# Nanobody replacements at a glucose 1-dehydrogenase interface

The target is glucose 1-dehydrogenase from Lactobacillales: MGKLANKVAIVTGGASGIGKGIAELYAKEGAKVVVADYNLAGAQAVVQAIETNGGIATAFEVDVAVNAKMLALVHYAINTYGTIDILVNNAGIMDHNEPVAEIQTEKFEHIFAVNVYSVMYGMRAVVDYWLAEDKPGNIINVTSIGGLLTGVAGTTYTASKHAVTAMTKSTAFMYVNKGIRVNGIAPGGVATNIASTMTDLSDFGNSRIGQVAALNPRIGQPNEIATVAVFLASDDASFVTGTIIVADGGFTAGLL

The starting nanobody, numbered sequentially like the target, is: QVQLVESGGGLVQAGGSLRLSCAASGADVTFADMTWFRQAPGKEREFVAAVDFGDGKTTYLPSVKGRFTISRDNAKNTVYLQMSSLKPEDTAVYYCGGELATVTFGGSSPYYWGQGTQVTVSS

All structures and binding changes described here are computed, not measured.

## 1. V29→F/S108→T

With V29→F/S108→T, predicted binding falls sharply from that of the template (the best design so far), which is retained. In the starting binder, V29 of CDR1 grazes target S196, and S108 of CDR3 forms a backbone hydrogen bond with target G92. Both replacements add bulk, but the mutant cannot be placed reliably, leaving the cause open.

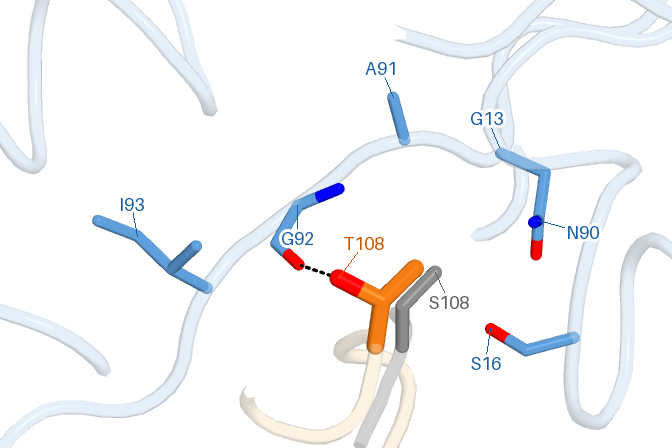
S108→T near target S16, N90 and G92, with the old side chain gray, the new orange and target residues blue. Each close-up shows one of several predicted models, with close polar atoms joined by dashes; the text follows the consensus of the predictions, so the two can differ.

## 2. T59→N

Making T59→N in CDR2 raises predicted binding, and this mutant becomes the template. Both side chains pack against helical target Q48, whose amide may suit asparagine. In CDR3, the backbone hydrogen bond to target Y157 passes from G106 to G107, and S108 adds a bond to the target G92 backbone, so the benefit may be indirect.

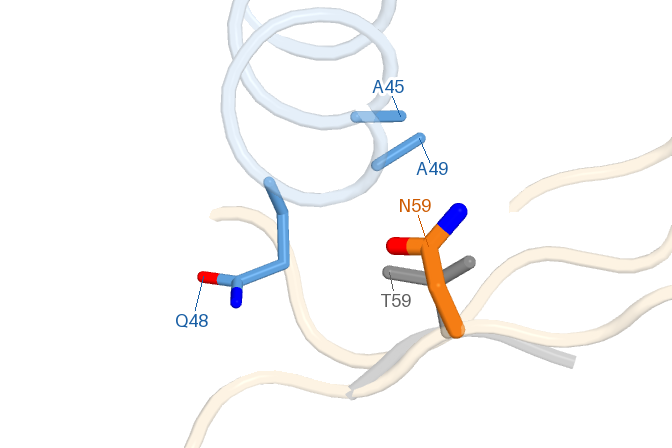
T59→N beside target A45, Q48 and A49.

## 3. A32→G/T35→I/F105→Y

The mutant A32→G/T35→I/F105→Y gains predicted affinity and is carried forward. In CDR1, G32 gives up alanine's marginal contact with target T192 and N193, while I35 supplies nonpolar packing on target A41 that threonine no longer maintained. In CDR3, Y105 preserves phenylalanine's packing on target I145, V152, G188, G189 and F251 and its backbone bonds to S144 and Y157, and also reaches M94. Better packing is a plausible explanation, although no replacement is isolated.

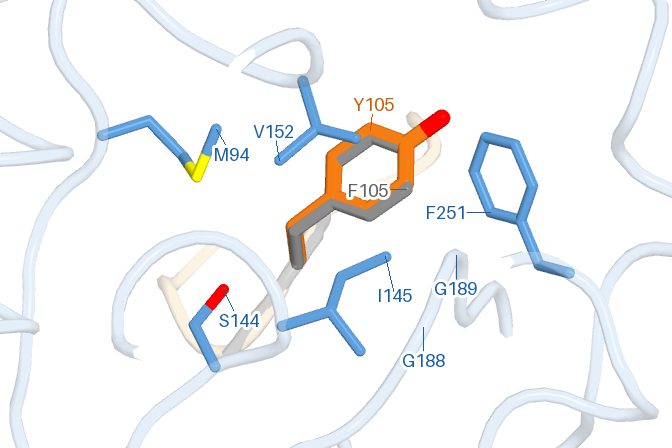
F105→Y among target M94, I145, V152 and F251.

## 4. Y105→V/S108→R/Y111→F

Next to the template, Y105→V/S108→R/Y111→F is predicted to bind far worse and is discarded. No dependable complex emerges. Valine probably cannot fill the space occupied by the binder's Y105 ring, and arginine may crowd target G92. F111 keeps the ring that packed on target N39 but lacks its hydroxyl.

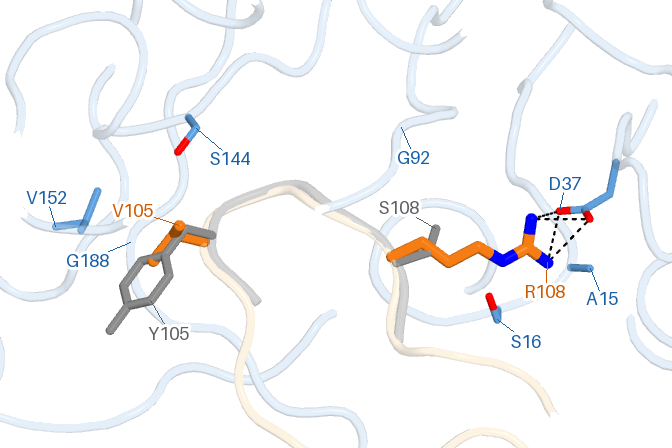
Y105→V/S108→R with target S16, G92, S144 and V152.

## 5. Y105→N/G107→N

Comparison of Y105→N/G107→N with the template gives much weaker predicted binding, so neither replacement is kept. The mutant's placement is uncertain. Asparagine at 105 offers a small polar group to a largely nonpolar site, while at 107 it may disturb the glycine backbone that bonds to target Y157.

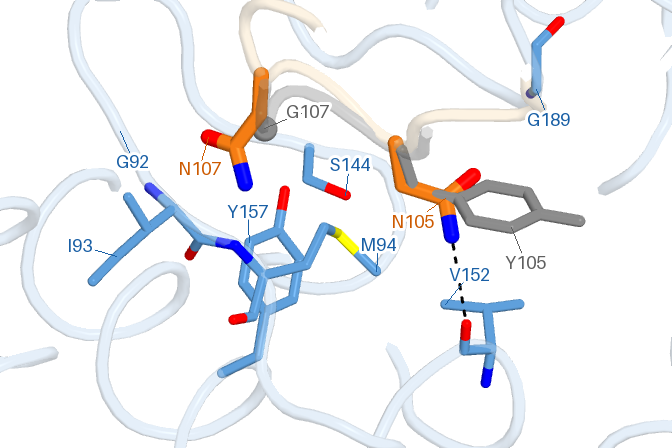
Y105→N/G107→N with target M94, V152 and Y157.

## 6. D33→F/N59→Q/Y105→V

The predicted outcome for D33→F/N59→Q/Y105→V is a large loss, without a reliable pose, and the template stands. F33 cannot form the salt bridge that D33 makes with target K20, and Q59 lengthens a side chain packed against target Q48 and A49. Every mutant lacking a ring at 105 fares badly, suggesting that it matters, though each carries other replacements.

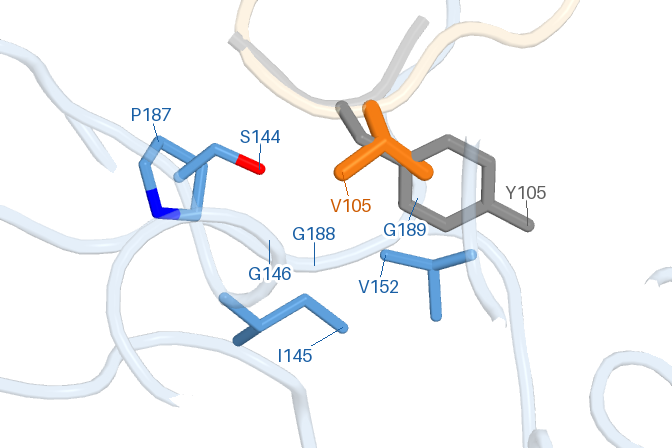
Y105→V near target I145, V152 and G188.

## 7. D52→N/K57→R

With D52→N/K57→R in CDR2, predicted binding goes up, giving a new template. The contacts at these positions do not explain it: N52 loses the salt bridge to target K20, and R57 brings a like charge near K20 where lysine had no steady contact. The gain may come through CDR1, where T30 now packs on target N193 and I194 and the F31 backbone bonds to N193.

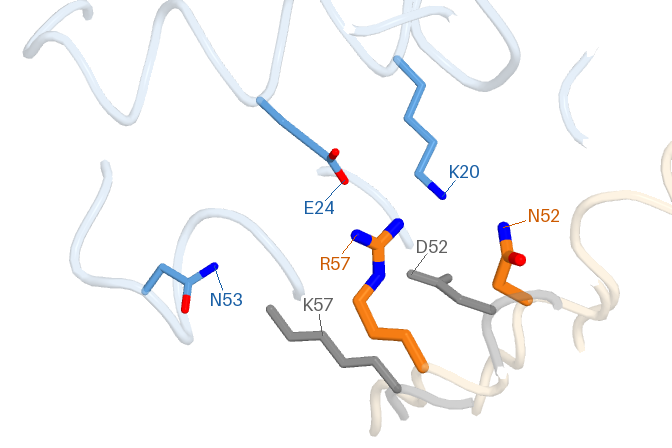
D52→N/K57→R near target K20 and E24.

## 8. N59→K/G106→S

Introducing N59→K/G106→S greatly lowers predicted binding, and the mutant is set aside without a trustworthy pose. Template N59 hydrogen-bonds to the target A45 backbone, a geometry that the longer lysine may not reproduce. Binder G106 lies lightly against target I18, N90, V142, Y157 and their neighbors, where even serine might be too large.

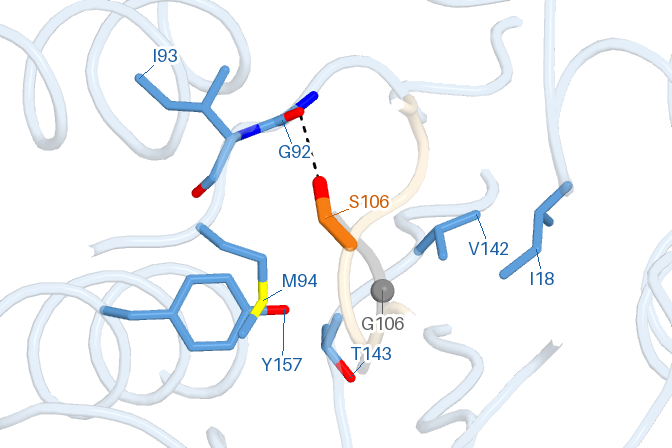
G106→S among target I18, V142, T143 and Y157.

## 9. A101→V

The CDR3 mutant A101→V loses predicted affinity and is not adopted. Valine keeps alanine's packing on target N193 and its backbone bonds to S196, and additionally touches A195. Binder E99 gains a hydrogen bond to target S16, but F31 loses its bond to target N193. The branched side chain may nudge this target loop away from CDR1.

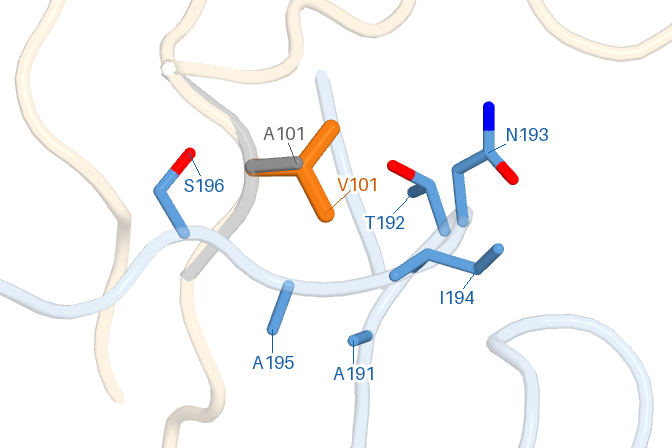
A101→V against target N193, A195 and S196.

## 10. N59→L/E99→H

Relative to the template, N59→L/E99→H is expected to bind much more weakly and is dropped. Leucine still packs on target Q48 and A49 but cannot hydrogen-bond to A45. In CDR3, H99 packs on target S16 and bonds to N39, where glutamate made only glancing contacts. Meanwhile, binder T30 loses its hold on target N193, I194 and S196, which may outweigh these additions.

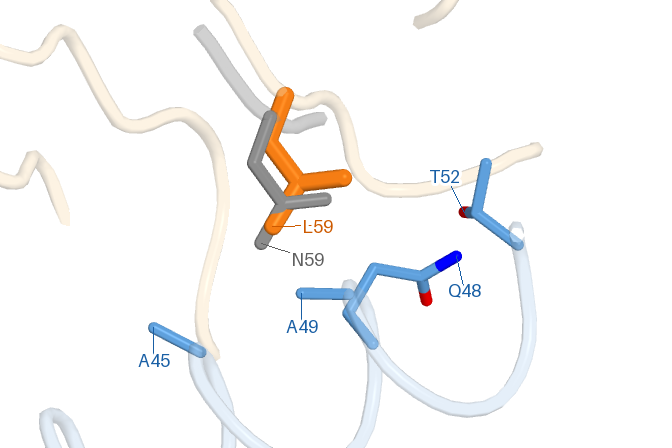
N59→L beside target A45, Q48 and A49.

## 11. L100→Y/S108→T

For L100→Y/S108→T, the comparison gives poorer predicted binding, leaving the template unchanged. T108 preserves serine's bonds to target G92, as its hydroxyl allows. In contrast, Y100 loses leucine's packing on target S196, and binder A101 loses a bond to that residue. This points tentatively to position 100, although binder T30 gains a bond to target S196.

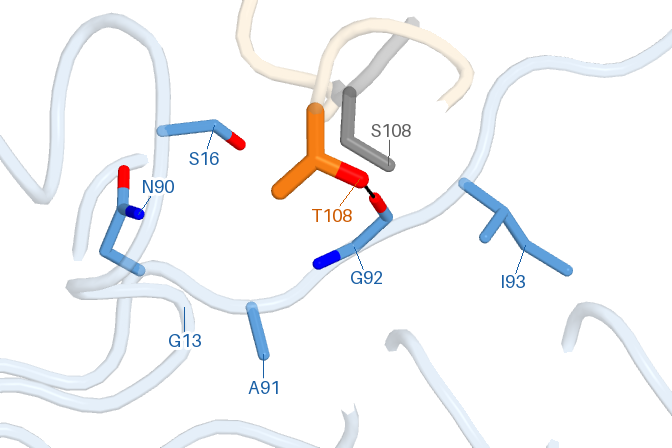
S108→T near target N90, G92 and I93.

## 12. D28→E

The outcome of D28→E in CDR1 is a predicted loss, so aspartate stays. D28 only brushes target T197, and the longer glutamate finds no steady partner. Binder T30 stops packing on target N193 and I194, as does binder L100 on target S196. The shorter acid may therefore help to shape CDR1.

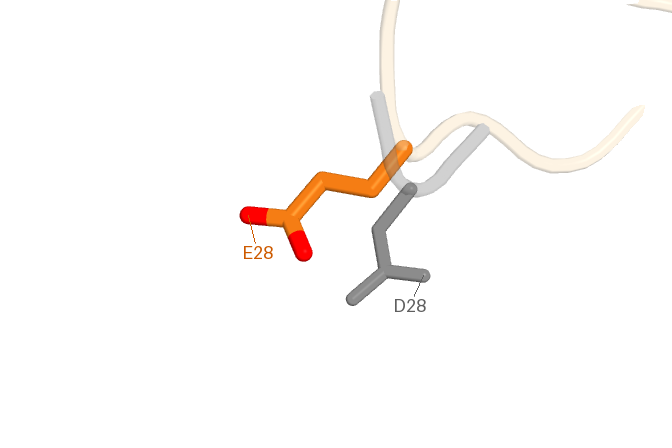
D28→E, with no target residue close enough to be drawn.

## 13. T30→M/G54→K/G107→F

With T30→M/G54→K/G107→F, predicted binding drops steeply, and the template is kept. Methionine replaces the compact threonine lying against target N193 and I194, while large side chains replace the CDR2 glycine near target N193 and the CDR3 glycine bonded to target Y157. Crowding is plausible, but no reliable pose is available to confirm it.

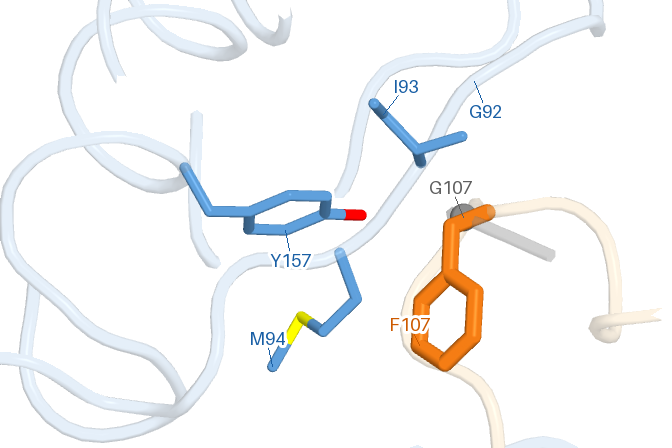
G107→F near target G92, I93, M94 and Y157.

## 14. G32→W/G106→R

Making G32→W/G106→R greatly reduces predicted binding, and this mutant, which has no credible pose, is abandoned. Binder G32 skims target T192 and N193, leaving perhaps too little room for tryptophan. Arginine at 106 would introduce both bulk and positive charge where glycine approaches target K161.

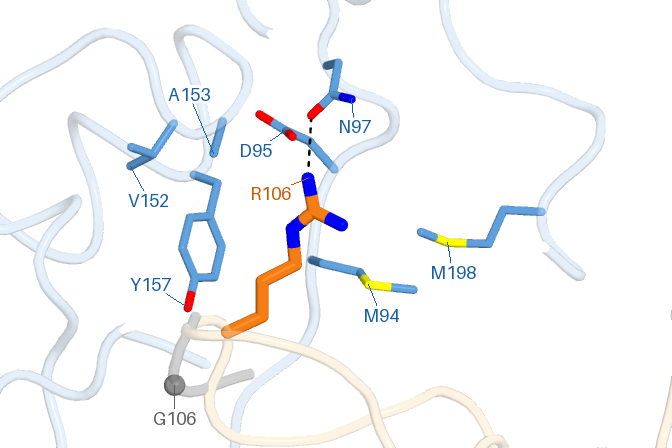
G106→R among target M94, D95, V152 and Y157.

## 15. R57→P/T102→K

The mutant R57→P/T102→K shows lower predicted affinity and is not retained. P57 removes the like charge near target K20, and K102 packs on target M198 as threonine did, so the contacts leave the loss unexplained. Proline may strain CDR2, or lysine may be poorly accommodated beside a nonpolar partner.

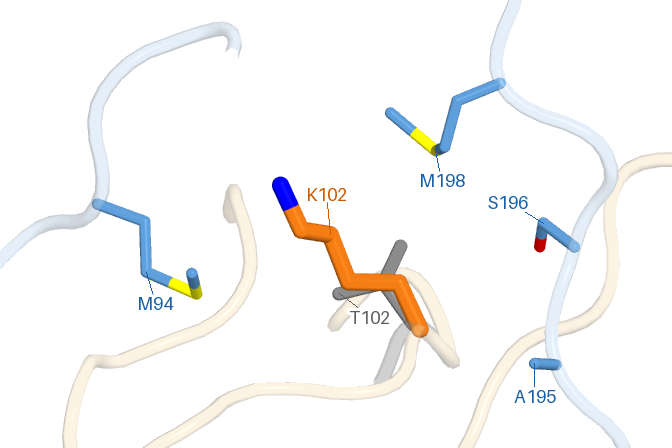
T102→K near target M94, S196 and M198.

## 16. F53→D/S108→N

Beside the template, F53→D/S108→N is modelled as a far weaker binder and is rejected. In CDR2, D53 packs on and hydrogen-bonds to target N193, which phenylalanine only grazed, and N108 keeps the bonds to target G92. However, binder T30 and F31 lose their contacts with target N193, suggesting that aspartate may compete with CDR1 for it.

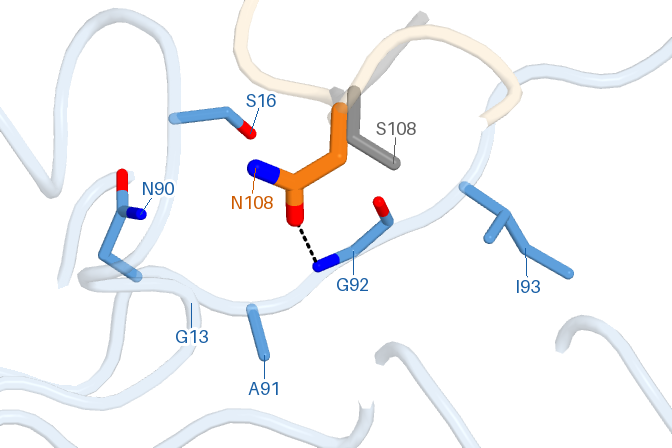
S108→N near target S16, N90 and G92.

## 17. N59→Q/T102→W/Y111→N

Set against the template, N59→Q/T102→W/Y111→N has far weaker predicted binding and is not taken forward. Glutamine may overshoot the bond to target A45, tryptophan adds considerable bulk beside target M198, and asparagine removes the ring resting on target N39. Without a dependable pose, their contributions remain unclear.

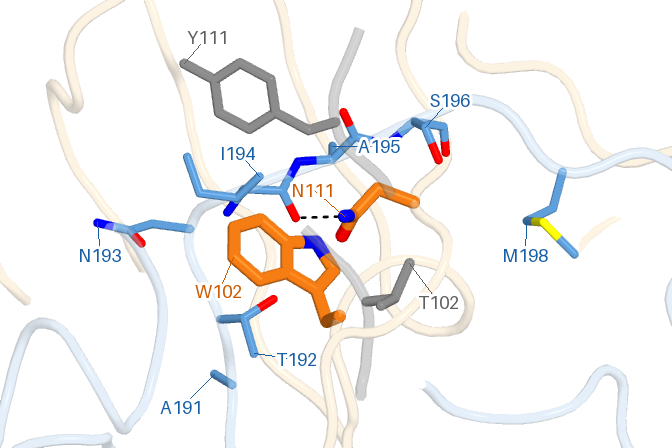
T102→W/Y111→N, with target T192, N193, S196 and M198 drawn.

## The resulting design

The best design is mutant 7, which carries A32→G/T35→I/D52→N/K57→R/T59→N/F105→Y. Its interface is confidently modelled, and it is predicted to bind far better than the starting nanobody.

Its sequence is: QVQLVESGGGLVQAGGSLRLSCAASGADVTFGDMIWFRQAPGKEREFVAAVNFGDGRTNYLPSVKGRFTISRDNAKNTVYLQMSSLKPEDTAVYYCGGELATVTYGGSSPYYWGQGTQVTVSS

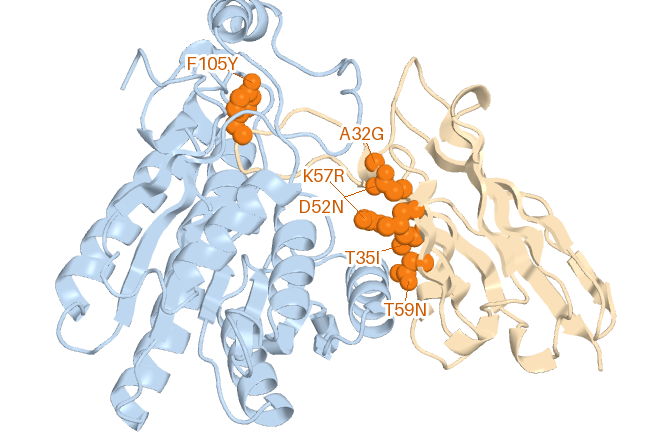
The final complex, with the target pale blue, the binder pale orange and side chains differing from the start as orange spheres.

## What the predictions favor

The predictions favor a CDR3 with an aromatic ring at 105 against target I145, V152 and F251, glycines at 106 and 107, and a small hydroxyl side chain at 108 beside target G92. They also favor keeping the binder's D28, T30, L100 and A101, which appear to support contact with the target loop from N193 to S196.

Along the target's helices, the best design uses nonpolar I35 and F37 on A41, F47 and the short amide N59 around Q48, and acidic D33 opposite K20. Binder R45 pairs with target E61, and Y111 rests on target N39. The framework contacts are untested, and most other preferences are inferred from combined replacements.

The changes to avoid are removing the ring at 105, enlarging the glycines or A101, and gaining a local contact at the expense of CDR1's hold on target N193. A salt bridge from binder position 52, by contrast, appears dispensable.